Scientist: The target is barrier-to-autointegration factor from Drosophila melanogaster: MSGTSQKHRNFVAEPMGNKSVTELAGIGETLGGRLKDAGFDMAYTVLGQYLVLKKDEELFKDWMKEVCHASSKQASDCYNCLNDWCEEFL

The starting design is a 63-residue minibinder: MTREEVYEEATFVFARYLAESRKGEGRESIAAAIEEVAEEYGLDVEELYREHYDRMLELFLNR

A model of the two together, with the target as the first chain:
């Protein structure tokens, strides 16, 4: 049951470049639209926030809930996606 | 700009550089981010290195 989605695996397989926030695991069109409205349209802008929060899982999840109304699952999936990406490319 | 605002700006610029990076290019991306922020805001690049480089380097540590 637990494990990574295909979206997660696709995201962490390569540098993120100018990919949209909607390519992050846990972020679909609804959450992506809210993130874009808040000024976070590229995946790397969400990476920037993750880094500003010093990779703190709970602070990042709380930010996701505040900025785009993410569920706990959606926020966790996004966090894990960024964390794994950073393990590979940071 | 406050010291923390500079740090946050540099960290967002760092993330942009990281987006194009291959594995192992993180230090170069930090240096590039600091230099870009210094140039954009007319800040002393030596001061920014002294103030922010180690903080940004900590982002490679798992803590």
């Amino acid at each position: 049951m637990s494990g990574t989605s295909q979206k997660h695996r696709n995201f962490v397989a390569e540098p993120m470049g100018n990919k949209s926030v909607t390519e992050l695991a846990g972020i679909g069109e609804t959450l992506g639209g809210r993130l874009k409205d808040a000024g976070f349209d590229m995946a790397y802008t969400v990476l920037g926030q993750y880094l500003v929060l010093k990779k703190d899982e709970e602070l990042f999840k709380d930010w996701m809930k505040e900025v785009c109304h993410a569920s706990s699952k959606q926020a966790s999936d996004c966090y894990n996606c960024l964390n794994d990406w950073c393990e590979e490319f940071l | 700009m406050t010291r923390e605002e500079v740090y946050e700006e540099a960290t967002f610029v760092f993330a942009r550089y990281l987006a194009e990076s291959r594995k192992g290019e993180g230090r170069e991306s930090i240096a590039a981010a600091i230099e870009e922020v210094a140039e954009e805001y007319g800040l002393d690049v030596e001061e920014l290195y002294r103030e922010h480089y180690d903080r940004m380097l900590e982002l490679f540590l798992n803590r």

Where does it sit?

Colleague: Its first helix lies across a largely nonpolar patch. Binder T11, F12, F14 and A15 cover the area around target L47, G48, L51 and V52, while binder A19 forms backbone hydrogen bonds with target M16 and G17. The binder's third helix reaches target K54, K55 and L90. All these structures are predicted, and every effect on binding is judged from a computer model's assessment of the interface rather than measured.

Scientist: Call the best design at each point the parent. What does E8K do?

Colleague: The modelled interaction stays about the same, so the parent is kept. Glutamate and lysine both rest against target V52, which suggests that the contact uses the side chain's carbon stem rather than its charge.

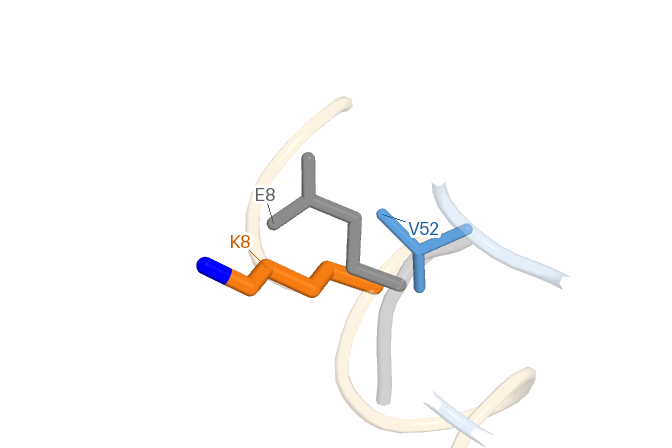
E8K beside target V52, with the old side chain gray, the new one orange and target residues blue. These views use one predicted model apiece and draw its polar contacts as dashes; the text goes by what most predictions agree on, which may be fewer bonds.

Scientist: What about F60V?

Colleague: It makes the modelled interaction far weaker, and F60 stays. The phenylalanine contacts target L90 from the third helix, whereas the mutant cannot be placed reliably. This parent may depend on the ring's reach.

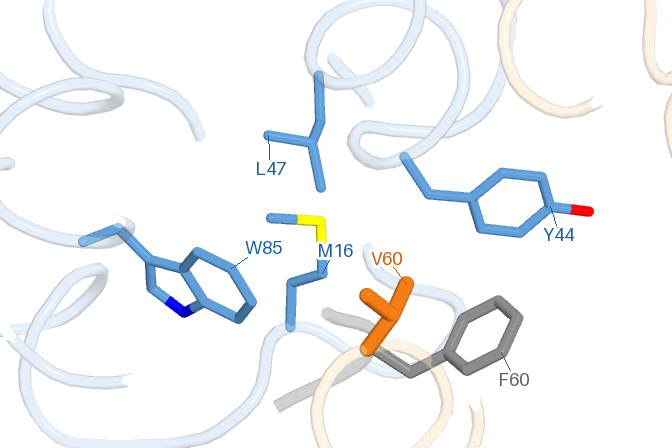
F60V, with the old binder overlaid on the new pose, near target M16, Y44, L47 and W85.

Scientist: And N62Y, near the binder's tail?

Colleague: Predicted binding is essentially unchanged. Asparagine only grazes target K55 and tyrosine lies against it, but the fuller contact brings no clear benefit, so N62 remains.

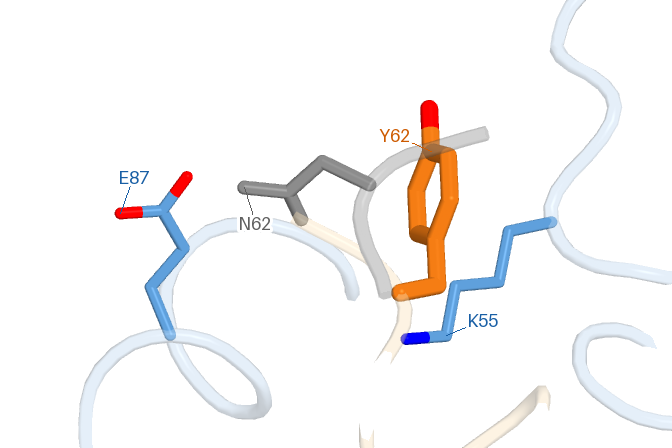
N62Y with target K55 and E87.

Scientist: How does L18I fare?

Colleague: The modelled interaction gets weaker, so leucine stays. Isoleucine keeps target L90 and adds L47, but among other shifts binder L59 loses target L51 and K55. A side chain branching close to the backbone may seat the first helix differently.

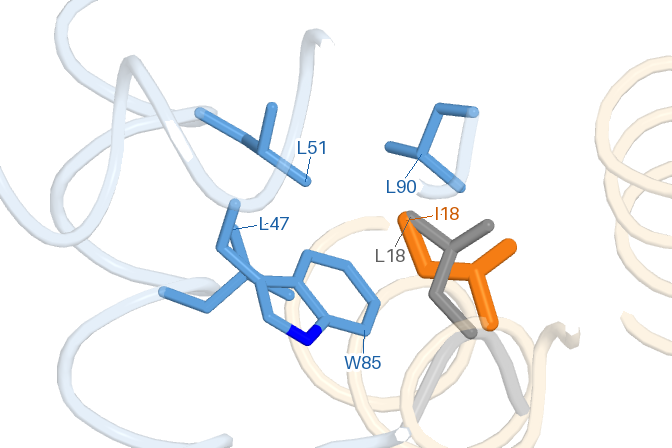
L18I among target L47, L51, W85 and L90.

Scientist: What happens with A19Q?

Colleague: The predicted interaction is much weaker, and the mutant has no dependable pose. Alanine, which is retained, nestles against target M16, G17 and Y44 where the two backbones hydrogen-bond. Such a close approach probably leaves no room for glutamine.

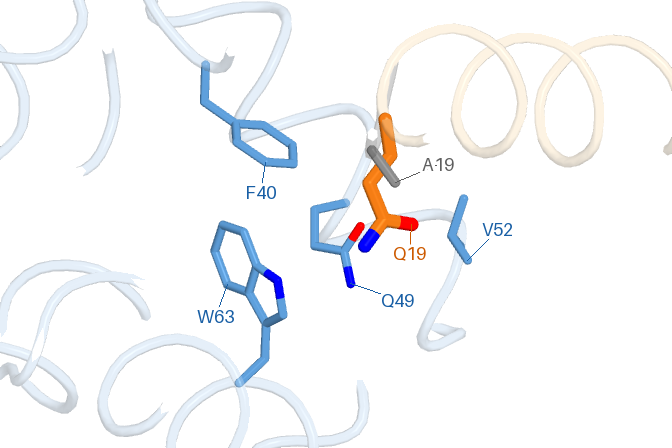
A19Q, with the old binder overlaid on the new pose, near target F40, Q49, V52 and W63.

Scientist: And R16W?

Colleague: That weakens the modelled interaction and is set aside. Arginine and tryptophan both lean on target Y44 from the first helix, so the contacts don't explain the difference.

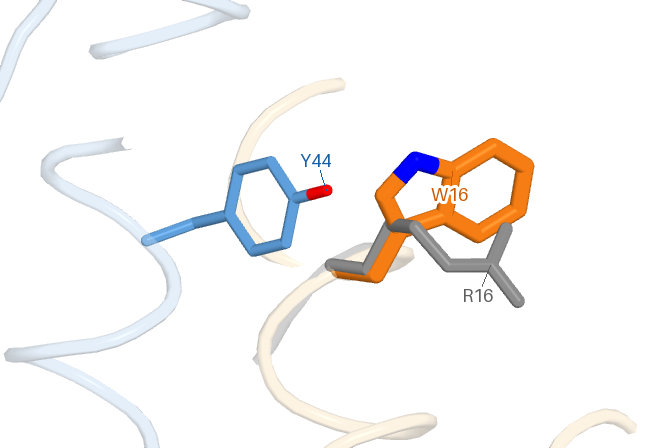
R16W beside target Y44.

Scientist: What about L18Y, E20V and R55E together?

Colleague: The modelled interaction is probably weaker, so the parent stands. Y18 extends from target L90 to W85 and F89 and adds hydrogen bonds to the target backbone. V20 settles on target G17, and E55 replaces a like-charge approach to target K54 with a salt bridge. Against that, binder L59 loses target L51 and K55, while F60 moves onto them from L90. The rearrangement may offset the gains, but no single mutation can be blamed.

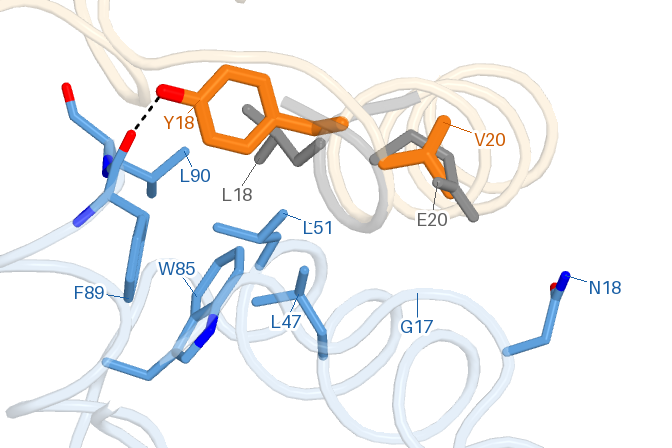
L18Y and E20V with target G17, N18, W85, F89 and L90.

Scientist: What does T11Y do?

Colleague: Predicted binding becomes far weaker, and T11 is kept. Either residue contacts target L51 and V52, but with tyrosine, binder F14 and L59 both lose L51. The large ring plausibly crowds its neighbours off the middle of the patch.

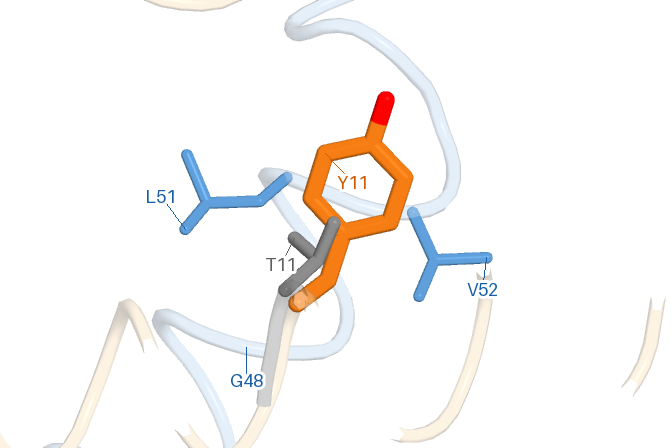
T11Y with target G48, L51 and V52.

Scientist: How about E20F, G26V and L59V together?

Colleague: The modelled interaction gets stronger, and this mutant becomes the parent. Where E20 only skimmed target G17 and N18, F20 covers both and reaches Y44. In the second helix, G26 had no lasting contact, and V26 meets target L90. V59 gives up leucine's packing on target L51 and K54 and just brushes K55. New nonpolar contact may outweigh that loss, though the three effects aren't separated.

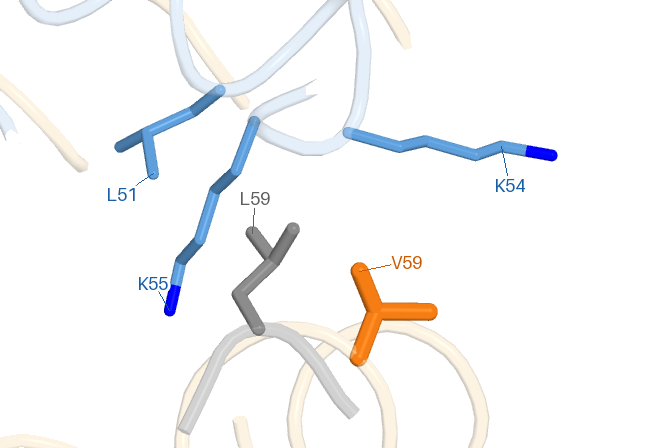
L59V with target L51, K54 and K55.

Scientist: On that parent, what does K23F do?

Colleague: It leaves the modelled interaction much as it was, and K23 stays. This loop lysine hydrogen-bonds to the backbone of target E88 and rests on F89, which phenylalanine only grazes. A new hydrogen bond from binder Y7 to target K54 may compensate.

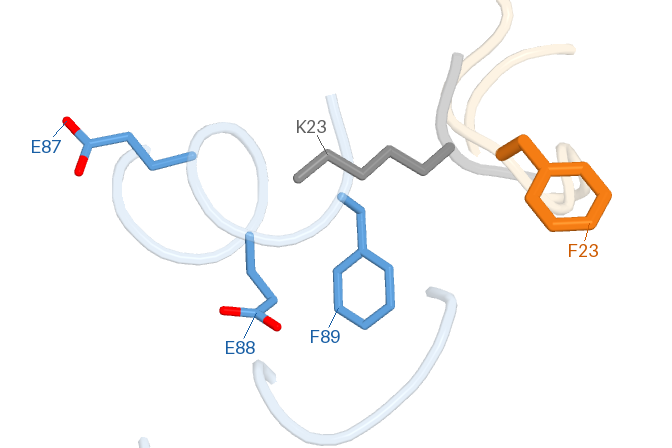
K23F near target E87, E88 and F89.

Scientist: And R16Y?

Colleague: There is no real change in predicted binding, so it isn't adopted. Tyrosine takes over arginine's contact with target Y44, while binder F20 loses its own. The two rings may compete for that surface.

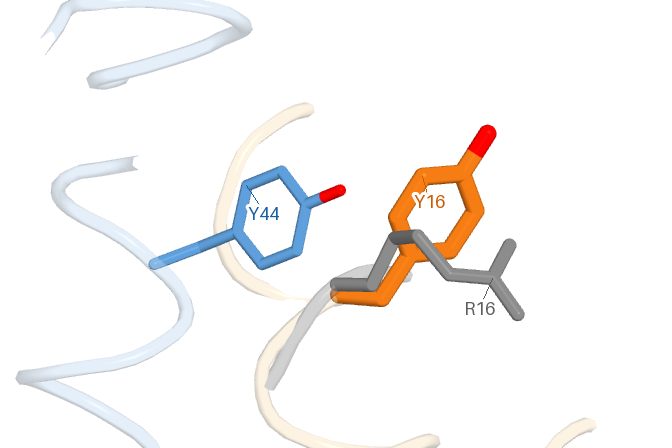
R16Y beside target Y44.

Scientist: What about R16I?

Colleague: The modelled interaction gets slightly stronger, and I16 is carried forward. It still contacts target Y44, and binder F60 and N62 gain backbone hydrogen bonds to target K55. A compact nonpolar side chain may fit Y44 without displacing binder F20.

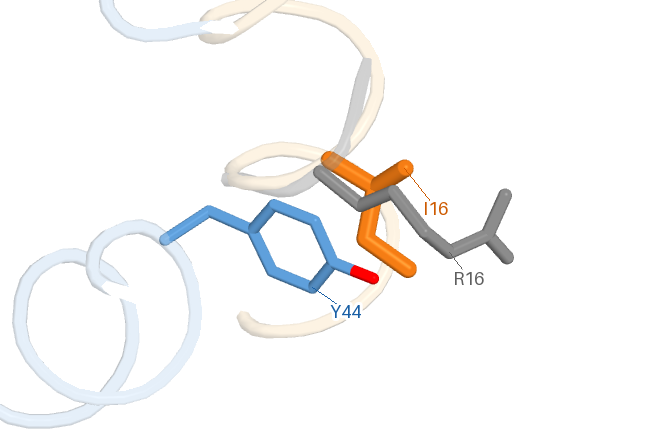
R16I beside target Y44.

Scientist: How do F20Q, F60W and R63F fare together?

Colleague: They make the modelled interaction far weaker, and none is kept. W60 and F63 spread over more of the target, including C86 and L90. However, Q20 loses target G17 and Y44 and scarcely reaches N18, while binder F14 and L18 lose L90. Removing one ring, crowding L90 with two others, or both could be responsible.

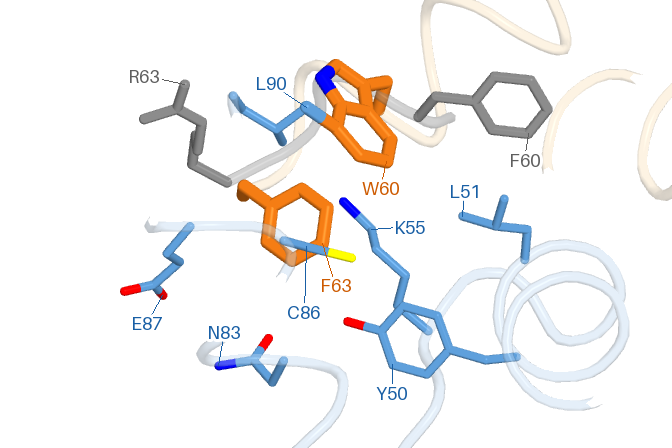
R63F and F60W with target Y50, L51, K55, C86 and L90.

Scientist: And F12L, F20T and R63W?

Colleague: Predicted binding is much weaker, with no trustworthy placement, so the parent holds. There, F12 spans target F40, G48, Q49 and V52, F20 covers target G17, N18 and Y44, and R63 hardly meets target L90. Losing two well-seated rings is a likely cause, although the mutations can't be judged individually.

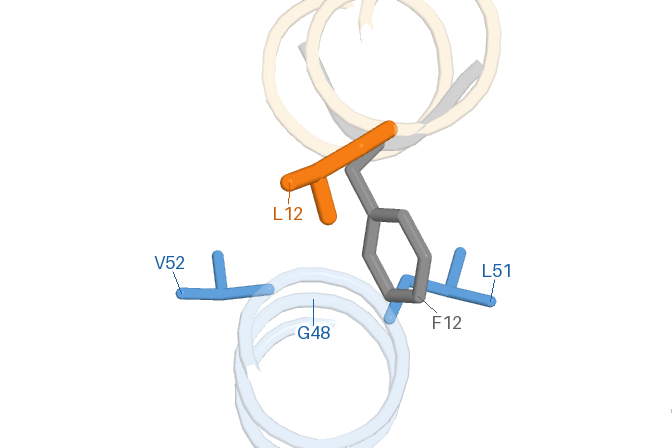
F12L, with the old binder overlaid on the new pose, near target G48, L51 and V52.

Scientist: What does F60V do in the current parent?

Colleague: Here the modelled interaction is slightly stronger, and V60 joins the parent. It keeps the backbone hydrogen bond to target K55 and trades target L51 for L90, while binder V59 picks up L51. The same mutation was very costly in the starting design. Perhaps the mutations adopted since then anchor the binder enough for a smaller residue to settle in.

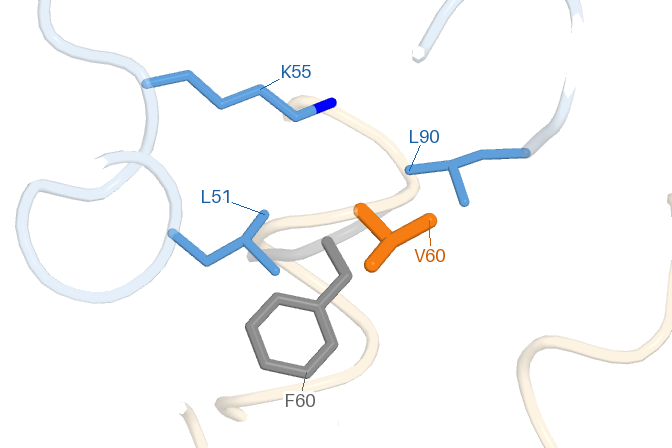
F60V with target L51, K55 and L90.

Scientist: And E8K on this background?

Colleague: The modelled interaction again holds about level, so E8 remains. Contact with target V52 persists, and new hydrogen bonds from binder R63 to target Y79 and N83 bring no evident advantage.

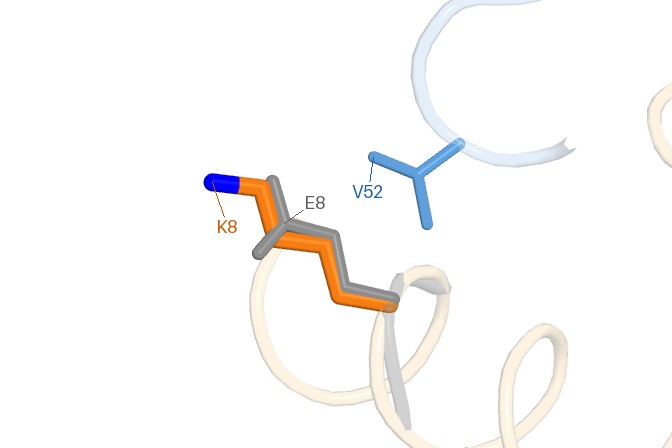
E8K beside target V52.

Scientist: What happens with V26M?

Colleague: A far weaker modelled interaction results, and valine stays. V26 sits against target L90, whereas the mutant has no reliable pose. Methionine is also nonpolar, so its greater length may be the problem.

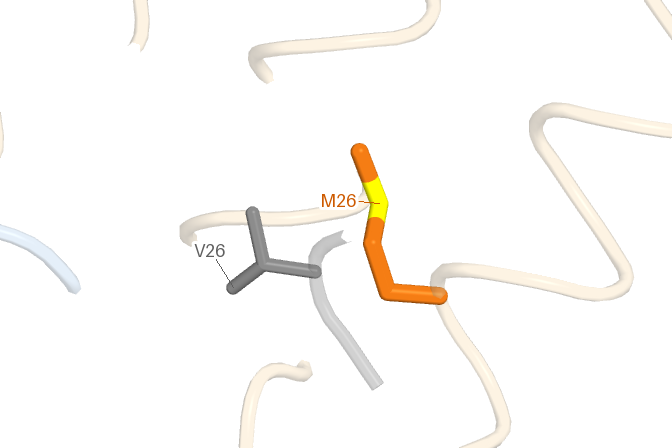
V26M, with the old binder overlaid on the new pose and no target residue near enough to draw.

Scientist: How about K23D?

Colleague: Predicted binding hardly moves, and the parent is kept. Aspartate gives up lysine's contacts with target E88 and F89, while binder R63 gains contacts with target Y50 and K55. Together with K23F, this suggests that the lysine's contacts are dispensable.

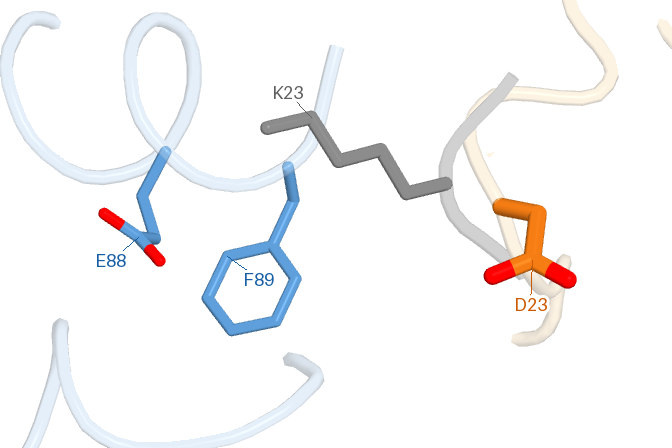
K23D near target E88 and F89.

Scientist: And V59E?

Colleague: The modelled interaction weakens, so V59 stays. Valine contacts target L51 and K54 and makes a backbone hydrogen bond to K55. Glutamate keeps only K54, without forming a salt bridge. Covering L51 seems more useful here than placing a negative charge near the lysines.

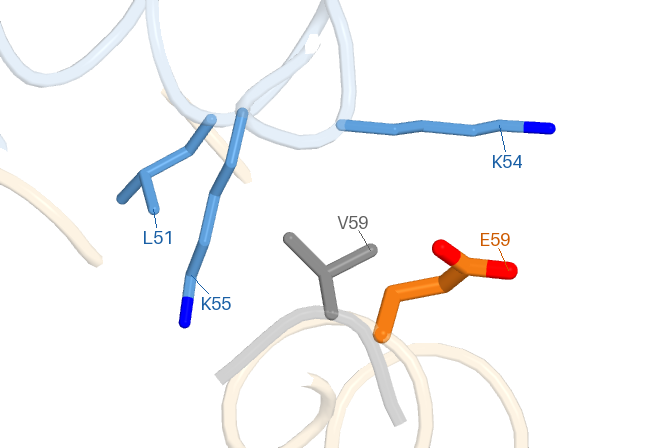
V59E with target L51, K54 and K55.

Scientist: Which design comes out best overall?

Colleague: The one carrying R16I, E20F, G26V, L59V and F60V. Its interface is confidently predicted, and its modelled interaction is far stronger than the starting design's. Its sequence is: MTREEVYEEATFVFAIYLAFSRKGEVRESIAAAIEEVAEEYGLDVEELYREHYDRMLEVVLNR

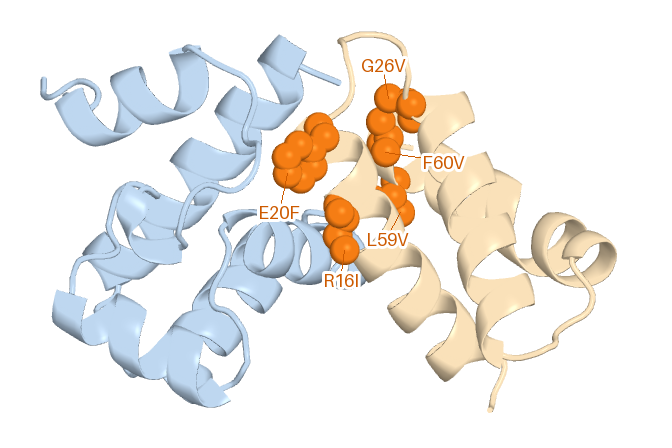
The final complex, with the target pale blue, the binder pale orange and side chains that differ from the start as orange spheres.

Scientist: So what does this target want from a binder?

Colleague: The predictions favor nonpolar coverage with closely matched side-chain sizes. Binder T11, F12, F14 and A15 form the core over target L47 to V52. Small residues are preferred at binder position 11, where tyrosine is very costly, and at 19, where glutamine is. Rings at 12 and 20 appear useful, although that evidence comes only from combined mutations. Against target Y44, binder position 16 does slightly better with isoleucine than arginine, and gains nothing from tyrosine or tryptophan.

Around target L90 and L51, the predictions favor binder L18 and valines at 26, 59 and 60, with V60 helping only once the other adopted mutations are present. Binder positions 8 and 23 tolerate charge reversal. What the predictions warn against is extra bulk at 11, 19 and 26, tryptophan at 16, isoleucine at 18 and glutamate at 59.